Side-chain replacements in a minibinder against the NrdR ATP-cone domain

The starting design is a 67-residue minibinder that lays two helices against a largely helical face of its target, the ATP-cone domain of the transcriptional repressor NrdR from Lacticaseibacillus casei. All structures and binding effects described here are computed, and none is measured.

Target sequence: LLVIKKNGTREEFNREKILKGLIRAAEKRPVTMEQMQSIVDSVENQLRAIGENEVSSQAIGEFVMSKLADVDDVAYIRFASVYRQFKDMSV

Starting design: SEEEAEDRLLMRMISDLIRDSKAARAAWRAEFARTGTGHARNQIAWNEAIIRSAEFLLGALQAKMAQ

Computed backbone of the complex, before any changes:
């Protein structure tokens, strides 16, 4: 599963990168490691269920935020704020 | 207090996110008007979801600070 970055380059899907982002967003929040790992699992499963060999980093971020919104509002907003800085329309 | 300072920083972060997401929504609405693409439509919806969630949380924090 390849990830298409905003600049058009491709890299291997890396669940640890997603997990690190979740840990930062959930700092000092009541979100357990188990919950964060469950989010990563759900996102990976959804991406693989699409059946494509490539996925945009934008789609990954959207899936993560949709799951995180159900877990902790503050962590969701922190994640969205960081993600927004890298997801504007111009790339 | 530290809690109040943290809440104030969070409210500023949320306000900035709302502002930026509304700007992105406006830009994607203009793009959709020109192209009609599904990608532009999806970007509009995505920013709308962020705005809705962020405005709800901001309102809750403002109510908390008013107590």
């Amino acid at each position: 599963l390849l990830v298409i970055k905003k600049n058009g380059t491709r890299e291997e899907f890396n669940r640890e990168k997603i997990l690190k982002g979740l840990i930062r967003a959930a700092e000092k929040r009541p979100v357990t490691m188990e919950q964060m790992q469950s989010i990563v699992d759900s996102v990976e499963n959804q991406l693989r269920a699409i059946g494509e060999n490539e996925v945009s980093s934008q789609a990954i971020g959207e899936f993560v935020m949709s799951k995180l919104a159900d877990v902790d509002d503050v962590a969701y907003i922190r994640f969205a704020s960081v993600y927004r800085q890298f997801k504007d329309m111009s790339v | 207090s530290e809690e109040e300072a943290e809440d104030r920083l969070l409210m500023r972060m949320i306000s900035d996110l709302i502002r930026d997401s509304k700007a992105a929504r406006a830009a994607w609405r203009a793009e959709f008007a020109r192209t009609g693409t599904g990608h532009a439509r999806n970007q509009i919806a995505w920013n709308e979801a962020i705005i809705r969630s962020a405005e709800f949380l901001l309102g809750a924090l403002q109510a908390k600070m008013a107590q």

On the binder's first helix, Leu10 meets target Val74, Met13 meets target Arg78 and Ser81, Leu17 meets target Ile77 and Ala80, and Asp20 meets target Arg84. On the second, Trp46 rests against target Glu62 and Met65, Ser53 against target Tyr76, and Leu57 against target Asp73 and Ile77. Binder Gln43 and Asn47 hydrogen-bond to target Gln58 and Arg84, respectively. Each mutant is made from, and compared with, the best design so far, called the template.

What does L17Y do on the first helix? It ranks worse. The leucine lies against target Ile77 and Ala80, whereas the tyrosine mutant cannot be placed reliably. A large ring with a polar tip probably suits this nonpolar patch poorly.

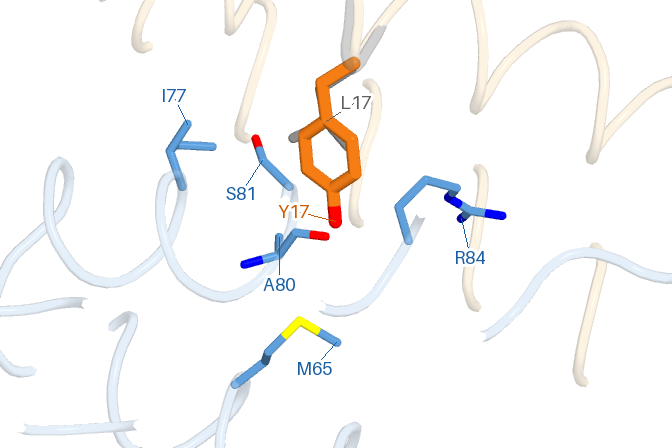
L17Y overlaid on the template's pose near target Ile77, Ala80 and Arg84, with the old side chain gray, the new one orange and target residues blue. The close-ups each come from a single predicted structure, whose polar contacts are dashed; a bond that most other predictions lack is treated as absent in the text.

How does W28L fare, farther along that helix? It is predicted to be neutral and is not kept. Neither tryptophan nor leucine stays in contact with the target, which may be why losing so much bulk matters little.

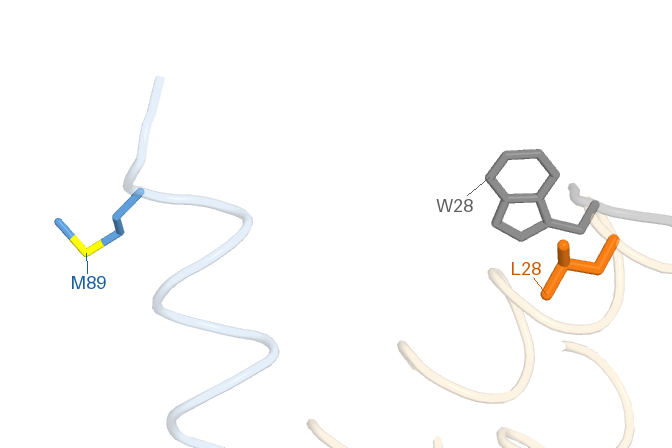
W28L, shown with target Met89.

What happens with W46F, on the second helix? This mutant ranks far better and becomes the template. Phenylalanine keeps the tryptophan's contacts with target Glu62 and Met65 and adds target Tyr83, although binder Leu10 loses touch with target Val74. The smaller ring seems to fit more snugly between the methionine and the tyrosine, both good partners for an aromatic group.

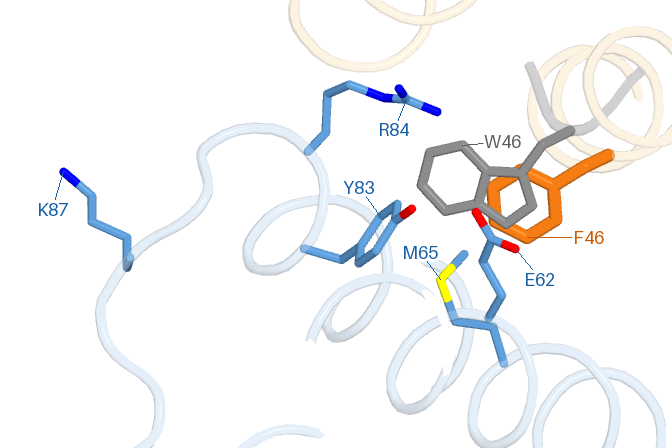
W46F among target Glu62, Met65 and Tyr83.

What should we expect from A49Q+F56K, both on the second helix? The pair is predicted to be beneficial and is carried forward. Binder position 49 only grazes target Tyr76 before and after, and position 56 has no lasting contact in either form, so the contacts do not explain the gain. More polar side chains may simply suit these peripheral positions.

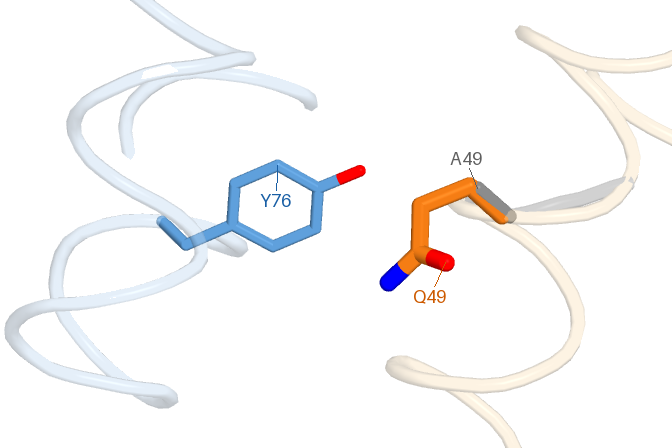
A49Q beside target Tyr76.

Where does S53V+L57Y rank? It comes out worse than the template. Valine extends the serine's contact with target Tyr76 to Asp73 and Ile77, and binder Lys56 gains a salt bridge to that aspartate. Binder Tyr57, however, keeps only target Val74, where leucine also reaches Ile77. That loss may outweigh the gains, though the replacements are not separated.

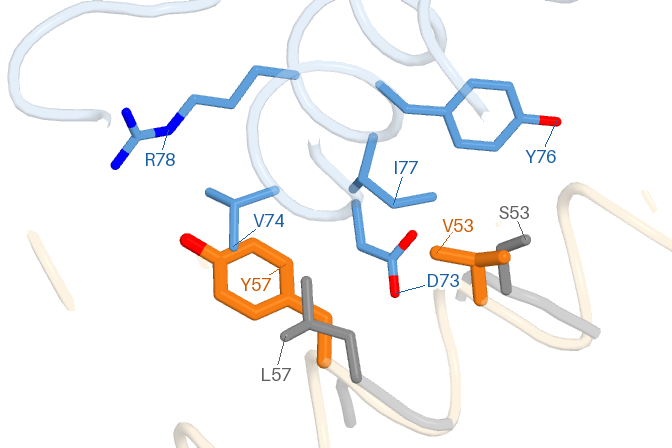
S53V+L57Y with target Asp73, Val74, Tyr76 and Ile77.

And if I50F+L57W puts two rings on the second helix? By the model, the mutant is far less likely to bind. In the template, binder Ile50 touches target Met65, and binder Leu57 touches target Val74 and Ile77. With both enlarged, no dependable arrangement emerges, suggesting crowding at one site or both.

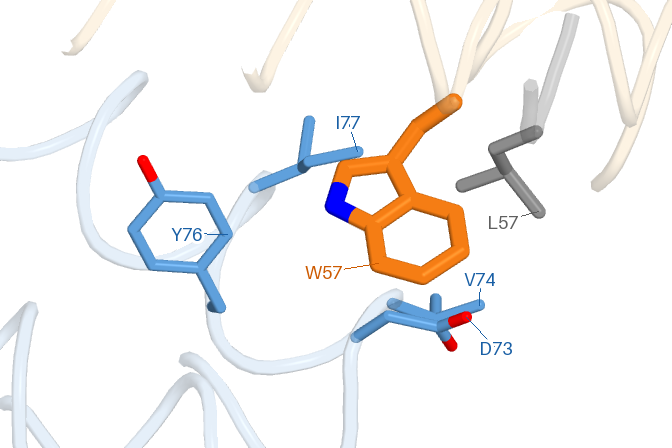
L57W near target Asp73, Val74 and Ile77.

What comes of S21G+E55K, one replacement on each helix? The ranking is about the same, and the template stays. Serine and glycine alike merely skim target Arg84, and binder position 55 holds no partner with either charge. Elsewhere, binder Glu2 gains a salt bridge to target Lys28 and binder Leu17 reaches target Ser81, so added contacts need not improve a ranking.

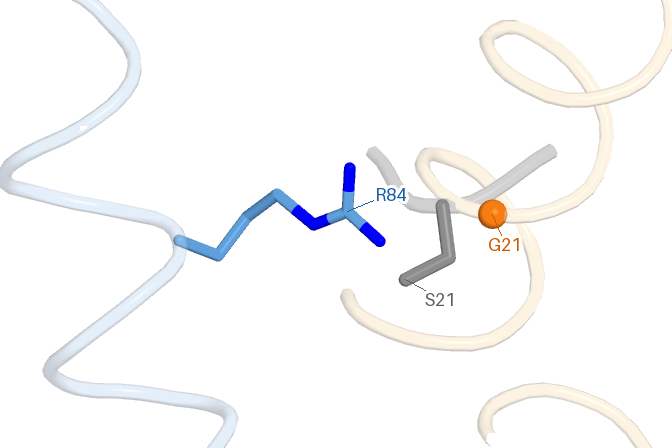
S21G next to target Arg84.

How does the first helix take M13F? The replacement is predicted to be strongly deleterious. Methionine lies along target Arg78 and Ser81, while phenylalanine retains only a faint touch on the serine. A flexible chain can plausibly follow the arginine's long side chain where a rigid ring cannot.

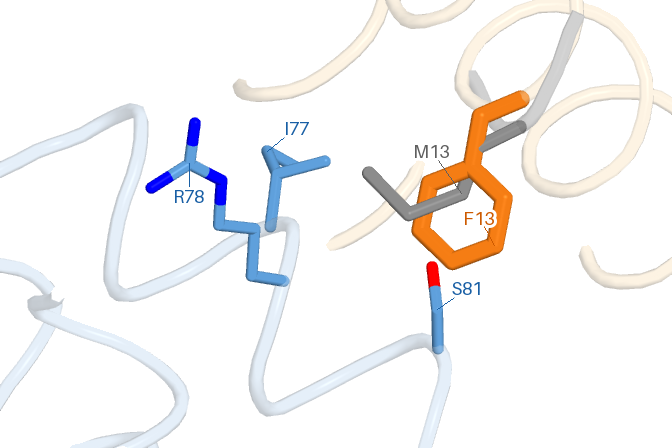
M13F with target Ile77, Arg78 and Ser81.

What about I50W, midway along the second helix? It ranks far worse. Isoleucine sits against target Met65, but with tryptophan the model finds no convincing placement for the binder. Together with the earlier mutant containing I50F, this suggests too little room for an aromatic ring.

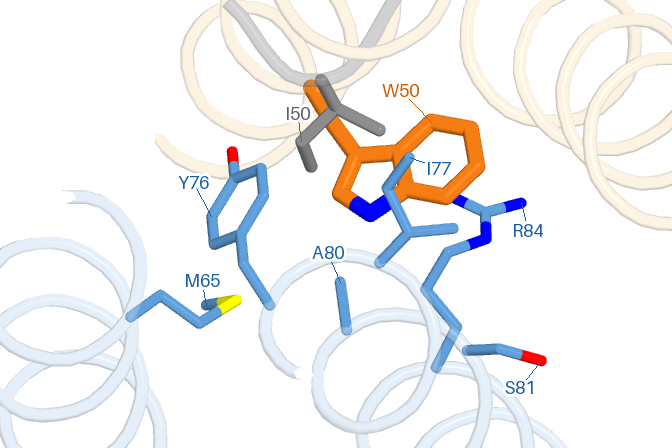
I50W amid target Met65, Tyr76, Ile77 and Ala80.

What follows from L17Q+F46Y? Predicted binding becomes much less likely. In the template, binder Leu17 covers target Ile77, Ala80 and Arg84, and binder Phe46 meets target Glu62, Met65 and Tyr83; the mutant's position is uncertain. Both replacements bring polar groups to nonpolar positions, where burial without a hydrogen-bond partner could be costly. Either might be responsible.

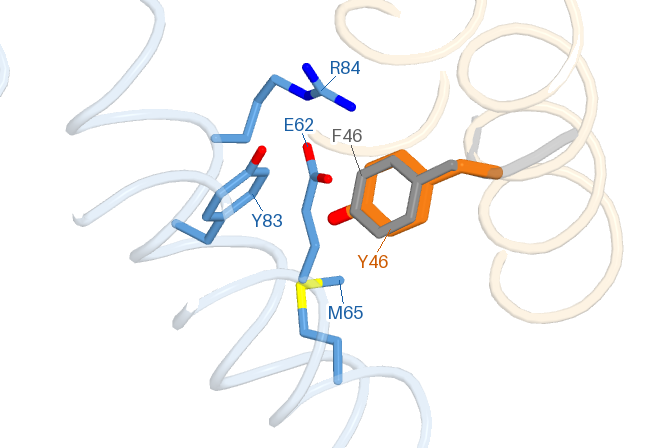
F46Y overlaid on the template's pose, with target Glu62, Met65 and Tyr83.

How does M13Y+Q43H compare? It ranks far below the template. Tyrosine loses the methionine's hold on target Arg78 and Ser81. On the second helix, glutamine's hydrogen bonds to target Glu62 and Lys87 give way to histidine's glancing contact with target Gln58 and Glu62. The result echoes M13F, but both sites lose interactions and both may contribute.

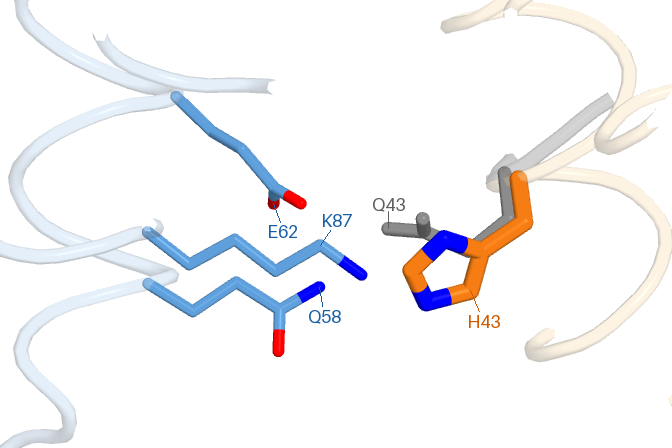
Q43H with target Gln58, Glu62 and Lys87.

What do the branched side chains of M13L+S53I bring? The pair is predicted to be neutral and is not adopted. Isoleucine reaches target Ala69, Asp73 and Ile77 as well as the serine's partner Tyr76, which binder Ile50 now touches too. Leucine keeps target Ser81 but lets go of Arg78. A gain at one site may be cancelling a loss at the other.

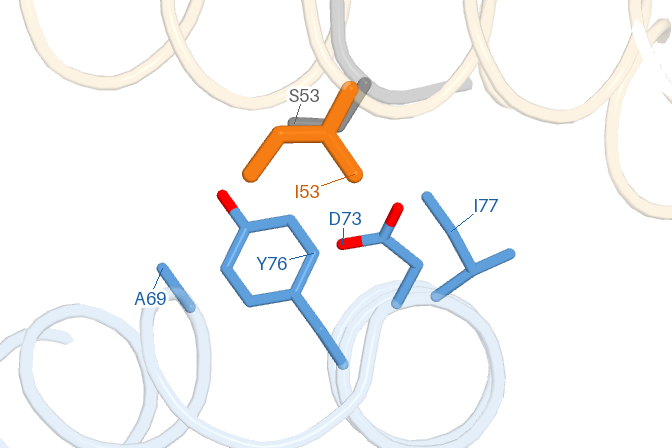
S53I among target Ala69, Asp73, Tyr76 and Ile77.

Where does F46W+Q49K land? It ranks far worse. Tryptophan keeps target Glu62 and Met65 but gives up Tyr83, while binder Gln43 regains its hydrogen bond to target Gln58. Lysine, like glutamine, hardly reaches target Tyr76. Since W46F alone is a large predicted gain, reversing it is the likelier cause.

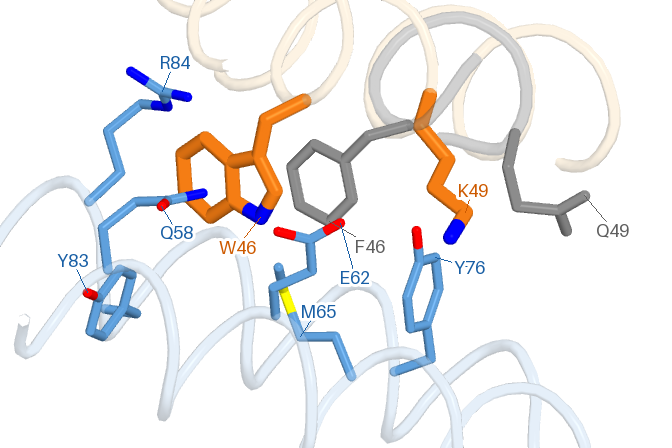
F46W+Q49K with target Glu62, Met65, Tyr76 and Tyr83.

And what of L17I+F46W? This combination is predicted to be strongly deleterious. The template's leucine contacts target Ile77, Ala80 and Arg84, and its phenylalanine target Glu62, Met65 and Tyr83, but the mutant yields no trustworthy complex to compare. Tryptophan could account for the drop, so we learn little about isoleucine itself.

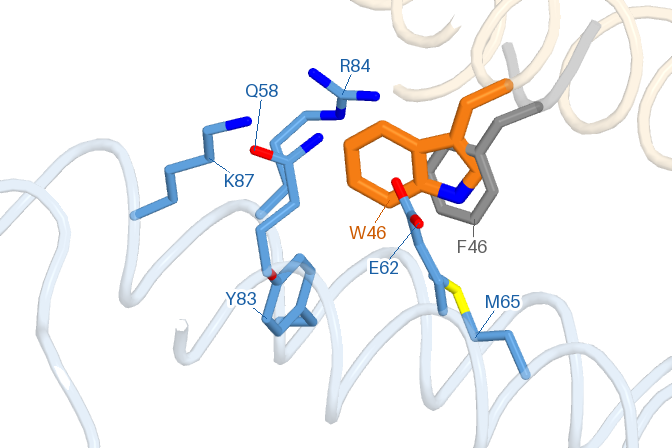
F46W near target Glu62, Met65, Tyr83 and Arg84.

What does A54E do on the second helix? It makes binding far less likely, by the model. Alanine only brushes target Ile77, yet with glutamate the binder has no well-defined seat. A light contact can mean a tight space, and a longer, charged side chain probably fits badly beside that nonpolar residue.

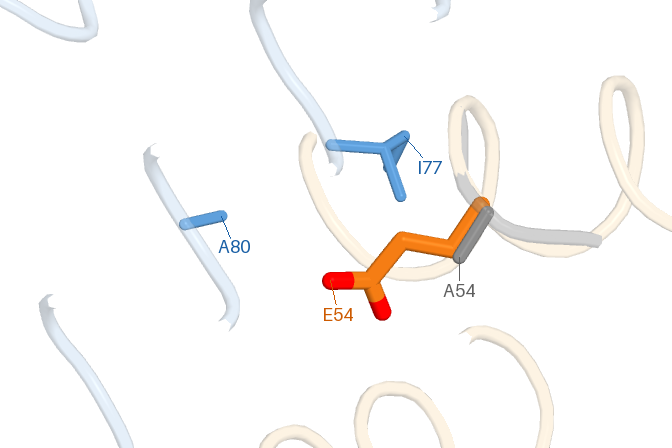
A54E overlaid on the template's pose, beside target Ile77 and Ala80.

How does M13S+L57R turn out? The mutant ranks far worse. It removes the methionine lying along target Arg78 and Ser81 and the leucine covering target Val74 and Ile77, and its placement is unreliable. Serine may be too short for the first site, and arginine too polar for the second, but their shares cannot be told apart.

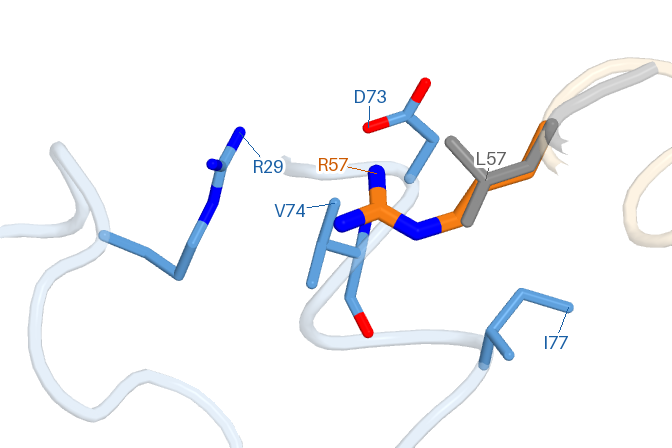
L57R overlaid on the template's pose, with target Arg29, Asp73, Val74 and Ile77.

What is the effect of I14S+S53I? It is predicted to be beneficial, and both replacements enter the template. On the first helix, position 14 only grazes target Ile77 either way. Binder Ile53 again adds target Ala69, Asp73 and Ile77 to Tyr76, while binder Ile50 gains target Tyr76 and binder Lys56 forms a salt bridge to target Asp73. Fuller packing by isoleucine is a plausible reason, though no mutant tests it alone.

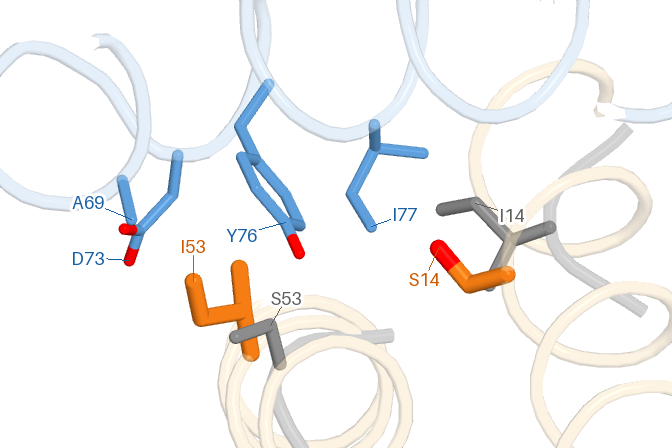
I14S+S53I with target Ala69, Asp73, Tyr76 and Ile77.

What happens when F46W+I53W places two tryptophans on the second helix? The design ranks far worse. Phenylalanine's fit against target Glu62, Met65 and Tyr83 and isoleucine's against target Ala69, Asp73, Tyr76 and Ile77 give way to an uncertain complex. Tryptophan is already disfavored at binder position 46, so crowding at 53 remains only a possibility.

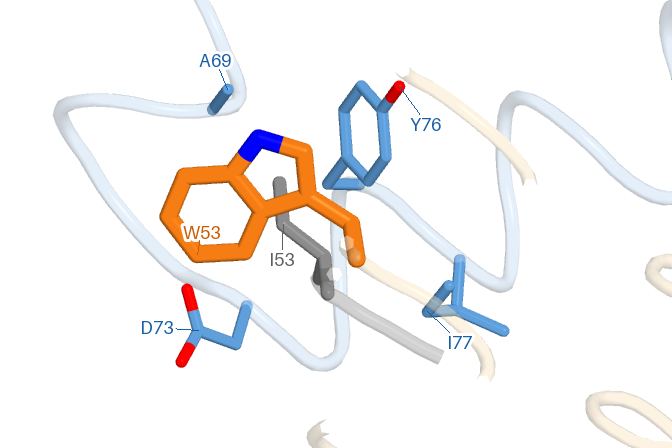
I53W among target Ala69, Asp73, Tyr76 and Ile77.

How does E6D fare, near the start of the first helix? It is predicted to be neutral, leaving the template unchanged. Glutamate forms a salt bridge with target Arg78, and the shorter aspartate pairs with target Lys28 instead. One charge pair appears to stand in for the other.

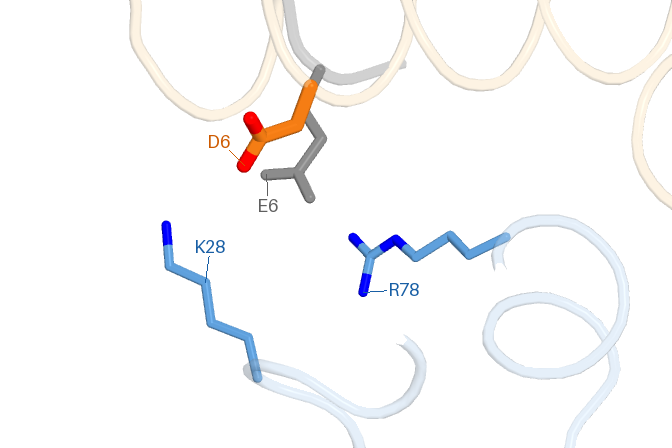
E6D with target Lys28 and Arg78.

The best design of the series therefore carries I14S+W46F+A49Q+S53I+F56K. It ranks far better than the start, and its interface is predicted with confidence.

Final design: SEEEAEDRLLMRMSSDLIRDSKAARAAWRAEFARTGTGHARNQIAFNEQIIRIAEKLLGALQAKMAQ

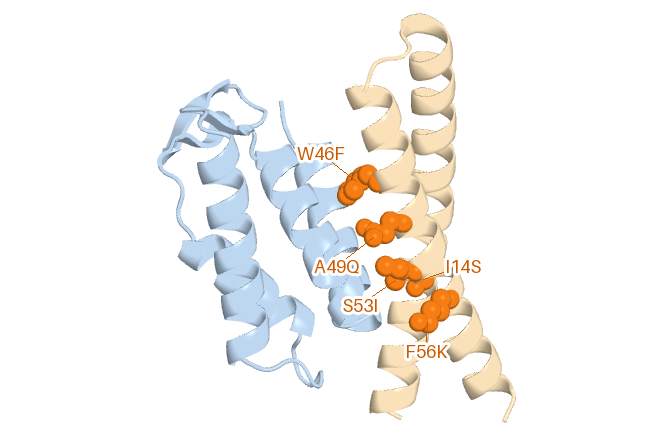
The whole final complex, with the target pale blue, the binder pale orange and the side chains that differ from the start as orange spheres.

So what does this target want from a binder? The predictions favor a nonpolar core of carefully sized side chains. The clearest preference is for phenylalanine over tryptophan at binder position 46, against target Glu62, Met65 and Tyr83. Aliphatic side chains carry much of the rest: binder Leu17, Ile50, Ile53 and Leu57 together cover target Met65, Ala69, Val74, Tyr76, Ile77 and Ala80, while the flexible binder Met13 follows target Arg78.

Around that core, the favored design offers polar partners. Binder Glu6 and Lys56 form salt bridges with target Arg78 and Asp73, respectively, binder Gln43 hydrogen-bonds to target Glu62, and binder Ser21 and Asn47 hydrogen-bond to target Arg84. The predictions tolerate the changes tried at binder positions 6, 21, 28 and 55. They argue against aromatic rings at 13, 17 and 50, against glutamate in place of the small Ala54 and, on evidence from paired replacements only, against bulky or charged side chains at 57.